# Shaping a minibinder against cytidine deaminase

The target is a flowering-plant cytidine deaminase, an enzyme that converts cytidine to uridine. Its binding site is an exposed β-strand flanked by helices.

Target sequence: MEEAKVVESKDGTISVASAFAGHQEAVQDRDHKFLSKAVEEAYRGVDCGDGGPFGAVVVRNDEVVVSCHNMVLKHTDPTAHAEVTAIREACKKLGKIELSDCEIYASCEPCPMCFGAVYLFGIKRLVYGDKAEAAIAIGFDDFIADVF

Starting 80-residue minibinder: QRKLRRLHVRVVSLTDIEDDEELERRGREAAERMAELMVIALGVDPEIEDIEVEHEVIDRGGKERRLVIIDFVLVLPEPR

Co-folded model of the target and the binder:
């Protein structure tokens, strides 16, 4: 059966939203997949009360090493940002203190502390953003972008 | 020995901005802001290379939305 175009007619509105997936460059699909995982993790962390709406995913060889979210509230630790938490867990899981063959995906722009961690551990690529859906929660995107 | 390394950065966001010159200015500002954060965090002054800004128009619920992708490279000394 066809499933690729189910979304096209909503209320008689024609949408090519599957075009986000319909332009299937492997690299863009890959980055959006992992960035979406970071966003989902951010939502999970808020839903369970662990911290603010921030998620991060460490990737190695096209596979997720860890998926983490902000733990500031759960650990009573203002440094337990999603990125720092993910880097610590990735190092534990891989048994290494450098992550030069890893990429990190963050749902929001890393703060200076988290940028420092990304650099210190040698991560080769950083992808971040607020997918509009994650920031849609309320215009965090506009507010955060204006402040920075 | 202090080698240089490259940190590749991609920023993804959605915006209603349609002006290509404004999008490119925002892309340069994002790269420069990150370089400034690196100065603050690390005390190093990275070189910014290969700034590219791409955009794609998508339709969500009958409303056009613009996906902006900003790519750049930070050239930094290797950490100790």
């Amino acid at each position: 059966m066809e499933e690729a175009k189910v979304v096209e007619s909503k209320d008689g509105t024609i949408s090519v939203a599957s075009a986000f997936a319909g332009h299937q460059e492997a690299v863009q699909d890959r980055d959006h997949k992992f960035l979406s995982k970071a966003v989902e993790e951010a939502y999970r962390g808020v839903d369970c009360g662990d911290g603010g709406p921030f998620g991060a995913v460490v990737v190695r060889n096209d596979e997720v090493v860890v998926s983490c979210h902000n733990m500031v509230l759960k650990h009573t630790d203002p440094t337990a940002h999603a990125e720092v938490t993910a880097i610590r867990e990735a190092c534990k899981k891989l048994g290494k203190i450098e992550l030069s063959d890893c990429e990190i995906y963050a749902s929001c722009e890393p703060c200076p502390m988290c940028f420092g961690a990304v650099y210190l551990f040698g991560i080769k690529r950083l992808v971040y953003g607020d997918k509009a859906e994650a920031a849609i929660a309320i215009g965090f995107d506009d507010f955060i972008a204006d402040v920075f | 020995q202090r080698k240089l390394r490259r940190l590749h950065v991609r920023v993804v966001s959605l915006t209603d901005i349609e002006d290509d010159e404004e999008l490119e200015r925002r892309g340069r500002e994002a790269a420069e802001r990150m370089a400034e954060l690196m100065v603050i965090a690390l005390g190093v002054d990275p070189e910014i290379e290969d700034i590219e800004v791409e955009h794609e128009v998508i339709d969500r619920g009958g409303k056009e939305r613009r996906l902006v992708i900003i790519d750049f490279v930070l050239v930094l000394p290797e950490p100790r």

The binder's first strand pairs, backbone to backbone, with target K124, L126, Y128 and D130, while its helix lies against target F115 and Y119. All structures and binding changes here are computed predictions, unconfirmed by measurement. Each mutant is built on and compared with the working design, the best so far.

## The paired strand and its surroundings

Is R6L+R60L better, worse or a tie? A predicted tie. Binder position 6 only grazes target K124 with either side chain. L60 settles against target A137, where arginine had no steady partner, but binder R5 loses its hydrogen bond to target I123.

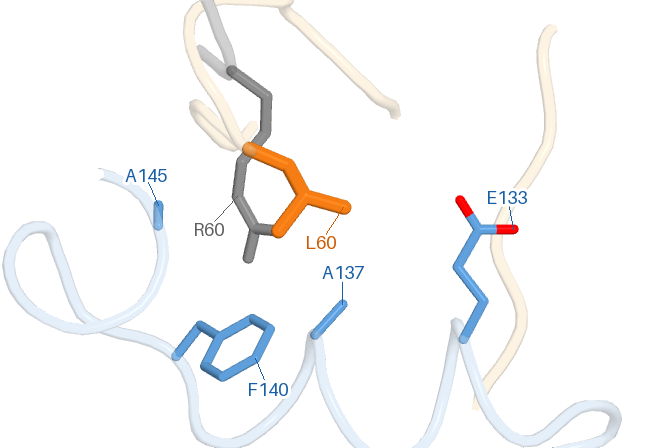
R60L near target E133, A137 and F140, with the old side chain gray, the new one orange and target residues blue. Throughout, dashed lines are the polar contacts of just the one model drawn; only those that persist from model to model count as bonds in the text.

Does A41Y+L76A make a better binder? No, the two are predicted to be on par. Tyrosine rests on target P112, which alanine hardly reached, while binder position 76 trades packing on target Y119 for a backbone hydrogen bond to it. Gain and loss may cancel.

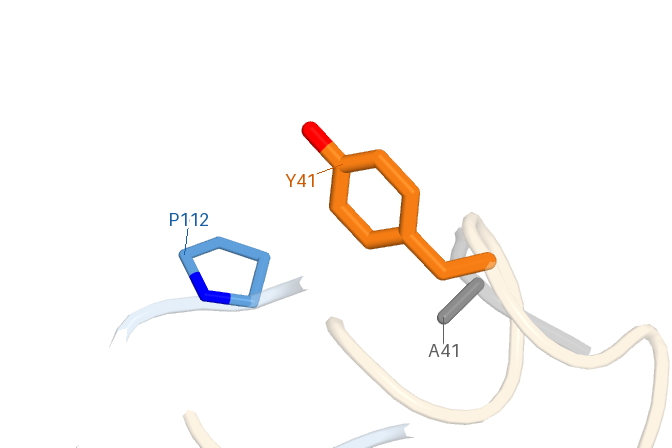
A41Y beside target P112.

What does R10M+A41E do to the interaction? Nothing notable in the model, though the binder shifts. Methionine gives up the salt bridge to target D31 but also removes a positive charge near target R125, perhaps an even trade. Strand pairing survives, and binder E41 meets target P112.

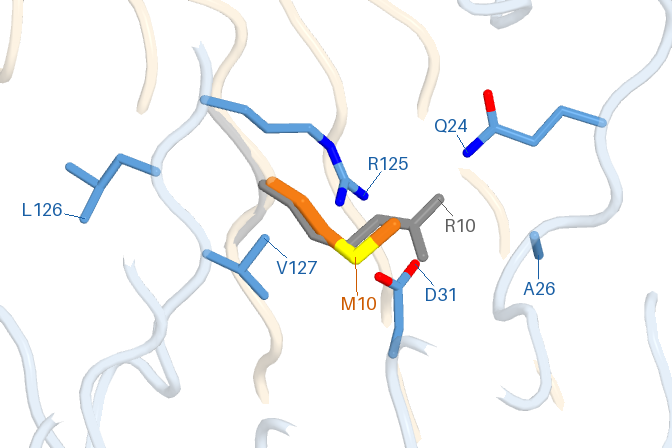
R10M among target D31, R125, L126 and V127.

Does R10K+E56Q tighten or loosen the complex? Neither: predicted binding holds in a shifted pose. Lysine, positive like arginine, keeps the salt bridge to target D31 and stays near target R125. Binder position 56 has no lasting contact before or after.

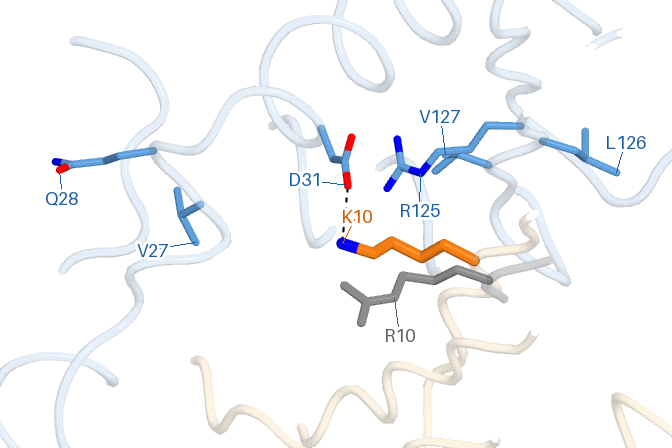
R10K with target D31, R125 and V127.

How should we rate V9L+S13T: better, worse or tied? Tied, by prediction. Both original residues only skimmed the target. Now the longer leucine reaches target F115 and L126, and threonine hydrogen-bonds to target D130. These well-matched contacts leave the lack of improvement unexplained.

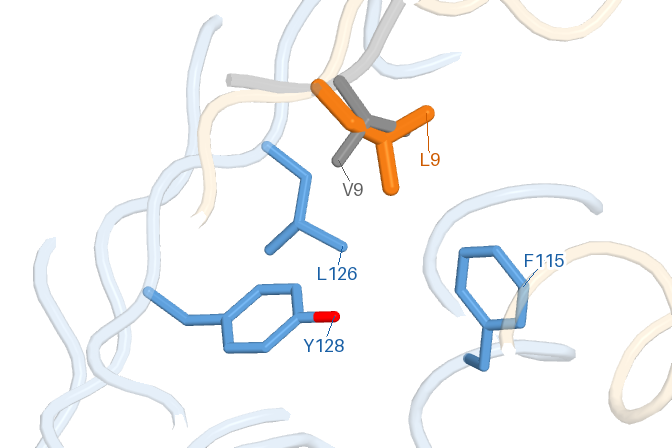
V9L beside target F115, L126 and Y128.

## The helix face and the rim

Is M34E+R60L an improvement? No, it is modelled as level, with the binder repositioned. Glutamate keeps methionine's packing against target F115 and Y128 and adds a hydrogen bond to Y128, but repulsion from target E109 may offset that. Binder L60 again finds target A137.

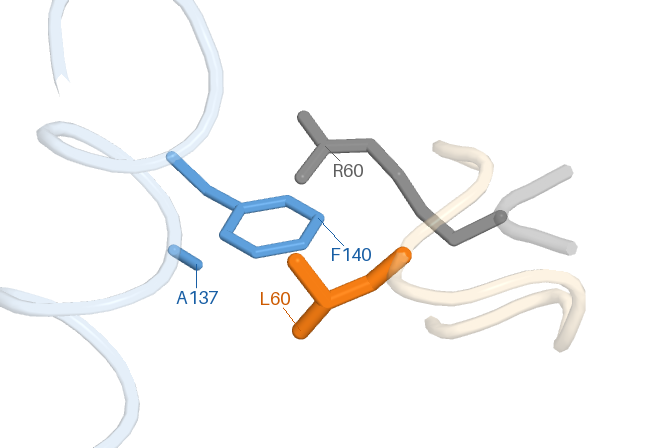
R60L near target A137 and F140.

What becomes of the interaction with A41W+R60N? It is predicted to hold, although the pose moves. Tryptophan covers target P112 more fully than alanine, and asparagine just brushes target A137. Tyrosine, glutamate and tryptophan have now all reached that proline without their mutants pulling ahead.

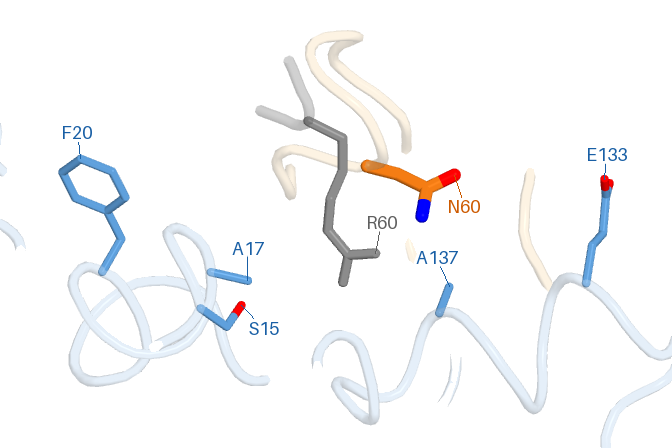
R60N with target F20, E133 and A137.

Is the complex tighter or looser with R60G+P79M? Neither, in the model. Glycine, like arginine, has no steady partner. Methionine keeps proline's contact with target Y119 but lets go of L120, while binder L74 gains packing against target F115, possibly compensating.

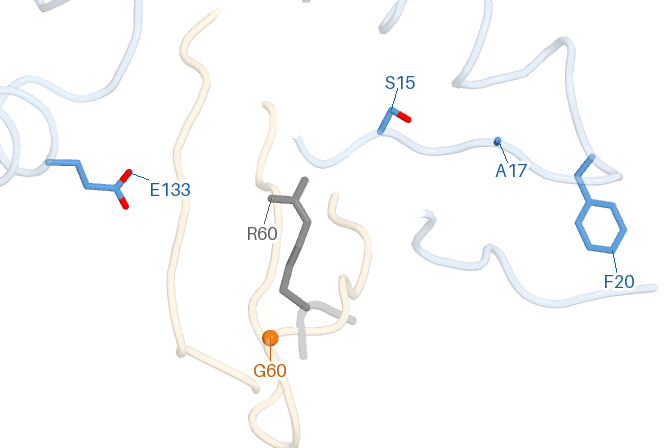
R60G with target S15, A17, F20 and E133.

Does R33I+L42W win, lose or draw? The prediction is a draw, in an altered pose. Isoleucine forfeits the salt bridge to target E109. Tryptophan stays against target G116 and loses leucine's contact with Y119, but it can donate a hydrogen bond and does so to the backbone of target P112.

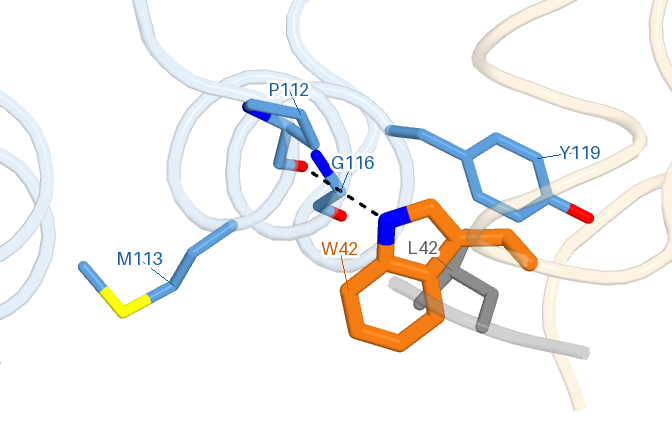
L42W among target P112, M113, G116 and Y119.

## Along the strand and around target Y119

Does V12I+L14E bind better than the working design? No, computed binding is comparable, though the binder moves. I12 retains the backbone bonds to target Y128 and D130, which need no particular side chain. Binder position 14 remains at the fringe of target D130.

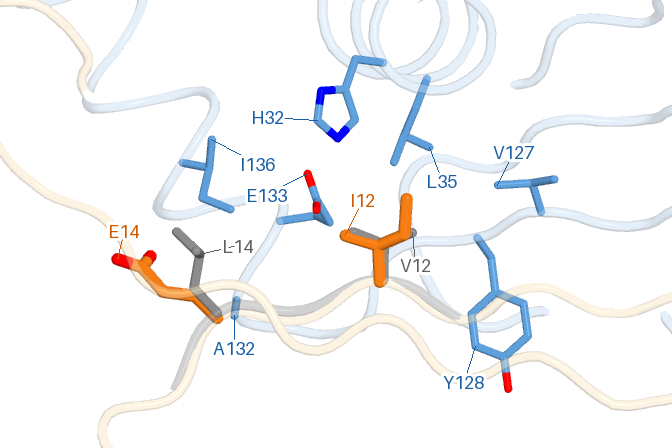
V12I+L14E near target L35, Y128 and E133.

How does H8Y+V44I affect the interaction? It is predicted to tighten it, and this mutant becomes the working design. Tyrosine preserves histidine's backbone pairing with target K124 and L126 and its packing on R125. Isoleucine, one carbon larger than valine, newly reaches target Y119, and binder R2 gains a hydrogen bond to the same residue. Fuller burial of that ring is a plausible cause, but neither mutation is tested alone.

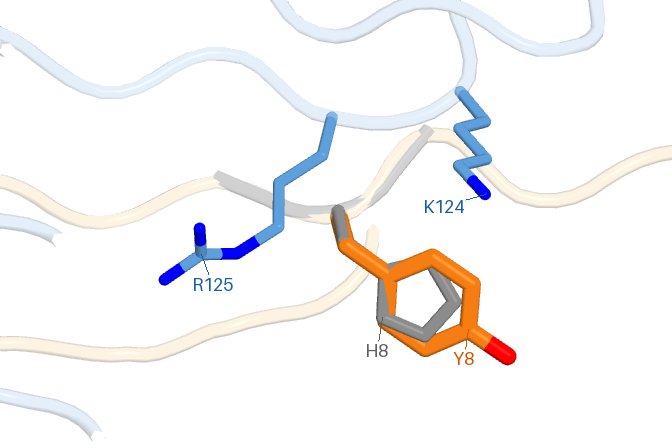
H8Y beside target K124 and R125.

Does L14I+L76V tighten or loosen the modelled complex? It tightens it, so both mutations are carried forward. In the working design, binder L14 has come to lie against target E133, A134 and A137; isoleucine keeps the two alanines. Valine maintains the contact with target Y119. Elsewhere, binder L74 gains target F115 and binder L7 loses target R125. The contacts offer no clear explanation, though both new residues are β-branched and may steady their strands.

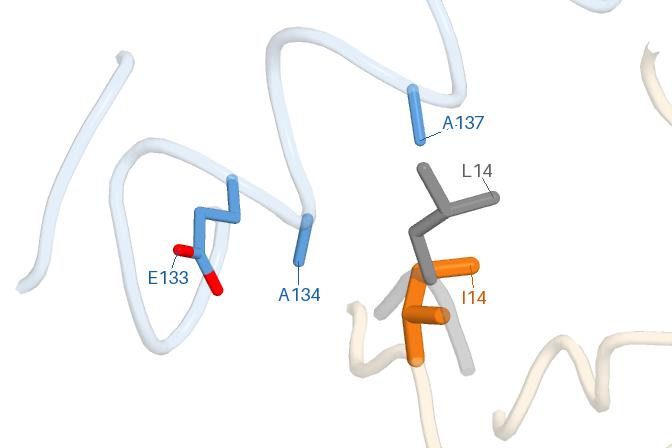
L14I beside target E133, A134 and A137.

## The wider sheet and outward-facing positions

Is R60H+I69T better, worse or even? Even, the model says, with a change of pose. Binder R60 by now hydrogen-bonds to the backbone of target D141 and forms a salt bridge with D142. Histidine exchanges these for packing on target A137, while binder T69 comes just within reach of target Q28.

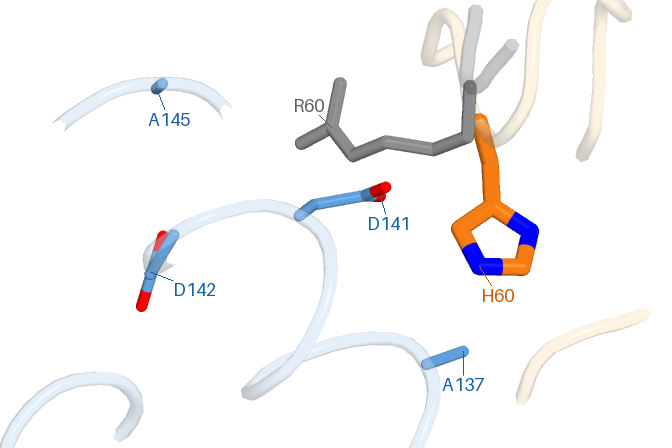
R60H with target A137, D141, D142 and A145.

Is R28Q+I48V the stronger binder? No, it is expected to match the working design. The pose shifts, but neither binder position holds onto the target before or after, which may be why losing a charge and trimming a side chain matter little.

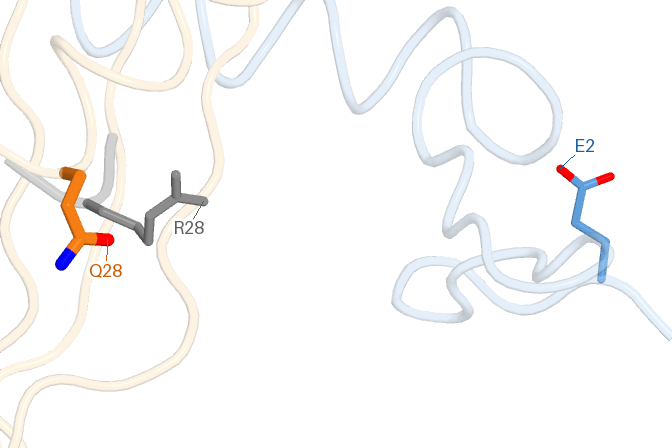
R28Q with target E2.

What does E52A+R60D do to binding? Little, by prediction, although the binder resettles. Its position 52 makes no steady contact either way. Aspartate reverses the charge at 60, abandons target D141 and D142 and merely skims target E8, suggesting that arginine's bonds there are dispensable.

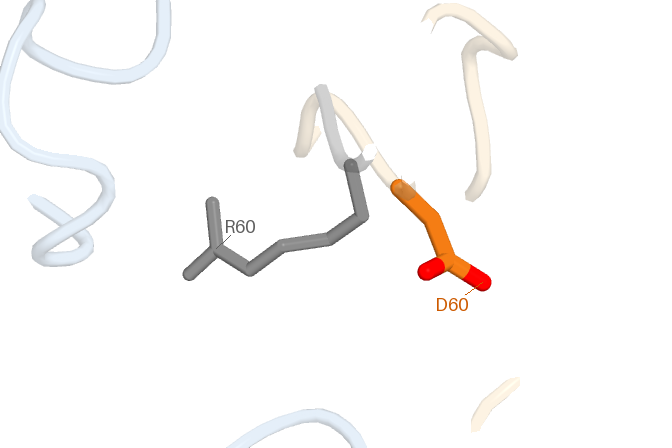
R60D, with no target residue close enough to draw.

Does V9P+E56T make the complex tighter or looser? Far looser, in the model, so it is not kept. Proline still grazes target L126 but loses valine's light touch on Y128, and binder position 56 remains unengaged. The pose moves, separating binder R5 from target I123 and binder L74 from target F115, despite new packing on target K124 and Q28. Proline lacks an amide hydrogen and constrains the backbone, so it probably distorts the pairing strand where leucine was tolerated. A contribution from E56T cannot be excluded.

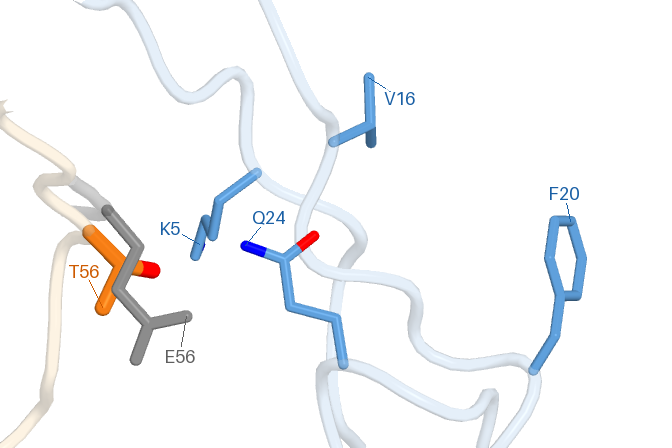
E56T with target K5, V16, F20 and Q24.

Does R6N+R28V come out ahead, behind or level? Level, as computed. Asparagine only brushes target K124, as arginine did, and binder position 28 still has no steady partner. Neither positive charge appears to be needed.

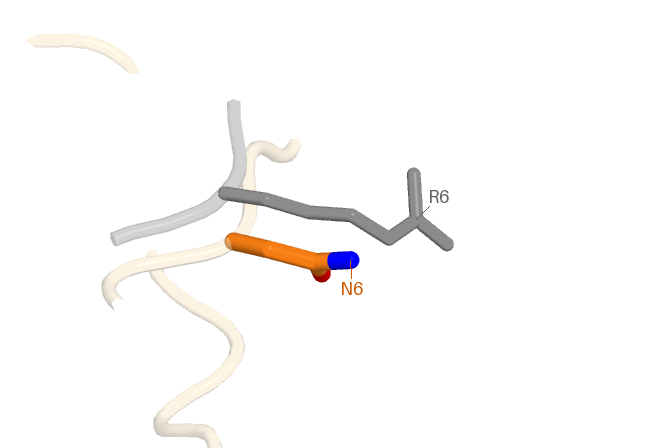
R6N, with no target residue near enough to show.

## The whole interface

The best design overall carries H8Y+V44I and L14I+L76V, and is predicted to bind better than the start.

Final sequence: QRKLRRLYVRVVSITDIEDDEELERRGREAAERMAELMVIALGIDPEIEDIEVEHEVIDRGGKERRLVIIDFVLVVPEPR

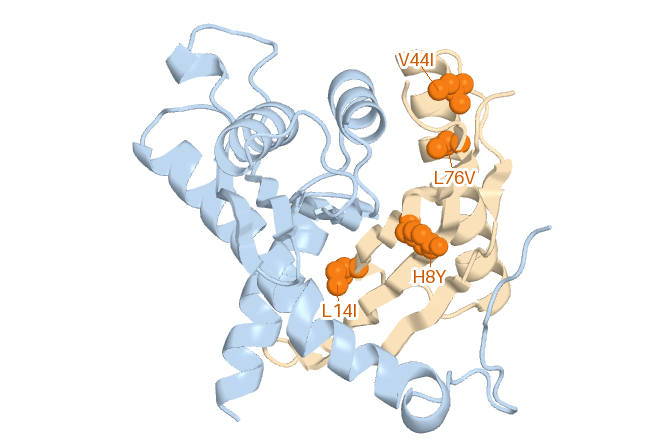
The final complex, with the target pale blue, the binder pale orange and the side chains changed from the start as orange spheres.

So what does this target want? The predictions favor a regular binder strand whose positions 8, 10 and 12 pair with the target's backbone from K124 to D130. Side chains there have some freedom, and even the salt bridge from binder R10 to target D31 appears replaceable.

Around that strand, they favor hydrophobic cover: binder L7, M34, L37, M38 and L74 on target F115, and binder L42, I44, V76 and P79 on target Y119. The predicted gains come from modest changes in pairs, an aromatic at binder position 8 with isoleucine at 44, and β-branched residues at 76 and at 14, which faces target A134 and A137.

The predictions give little reason to add bulk at binder position 41 or to pursue charge pairs at 60. Above all, they favor keeping proline out of the middle of the pairing strand.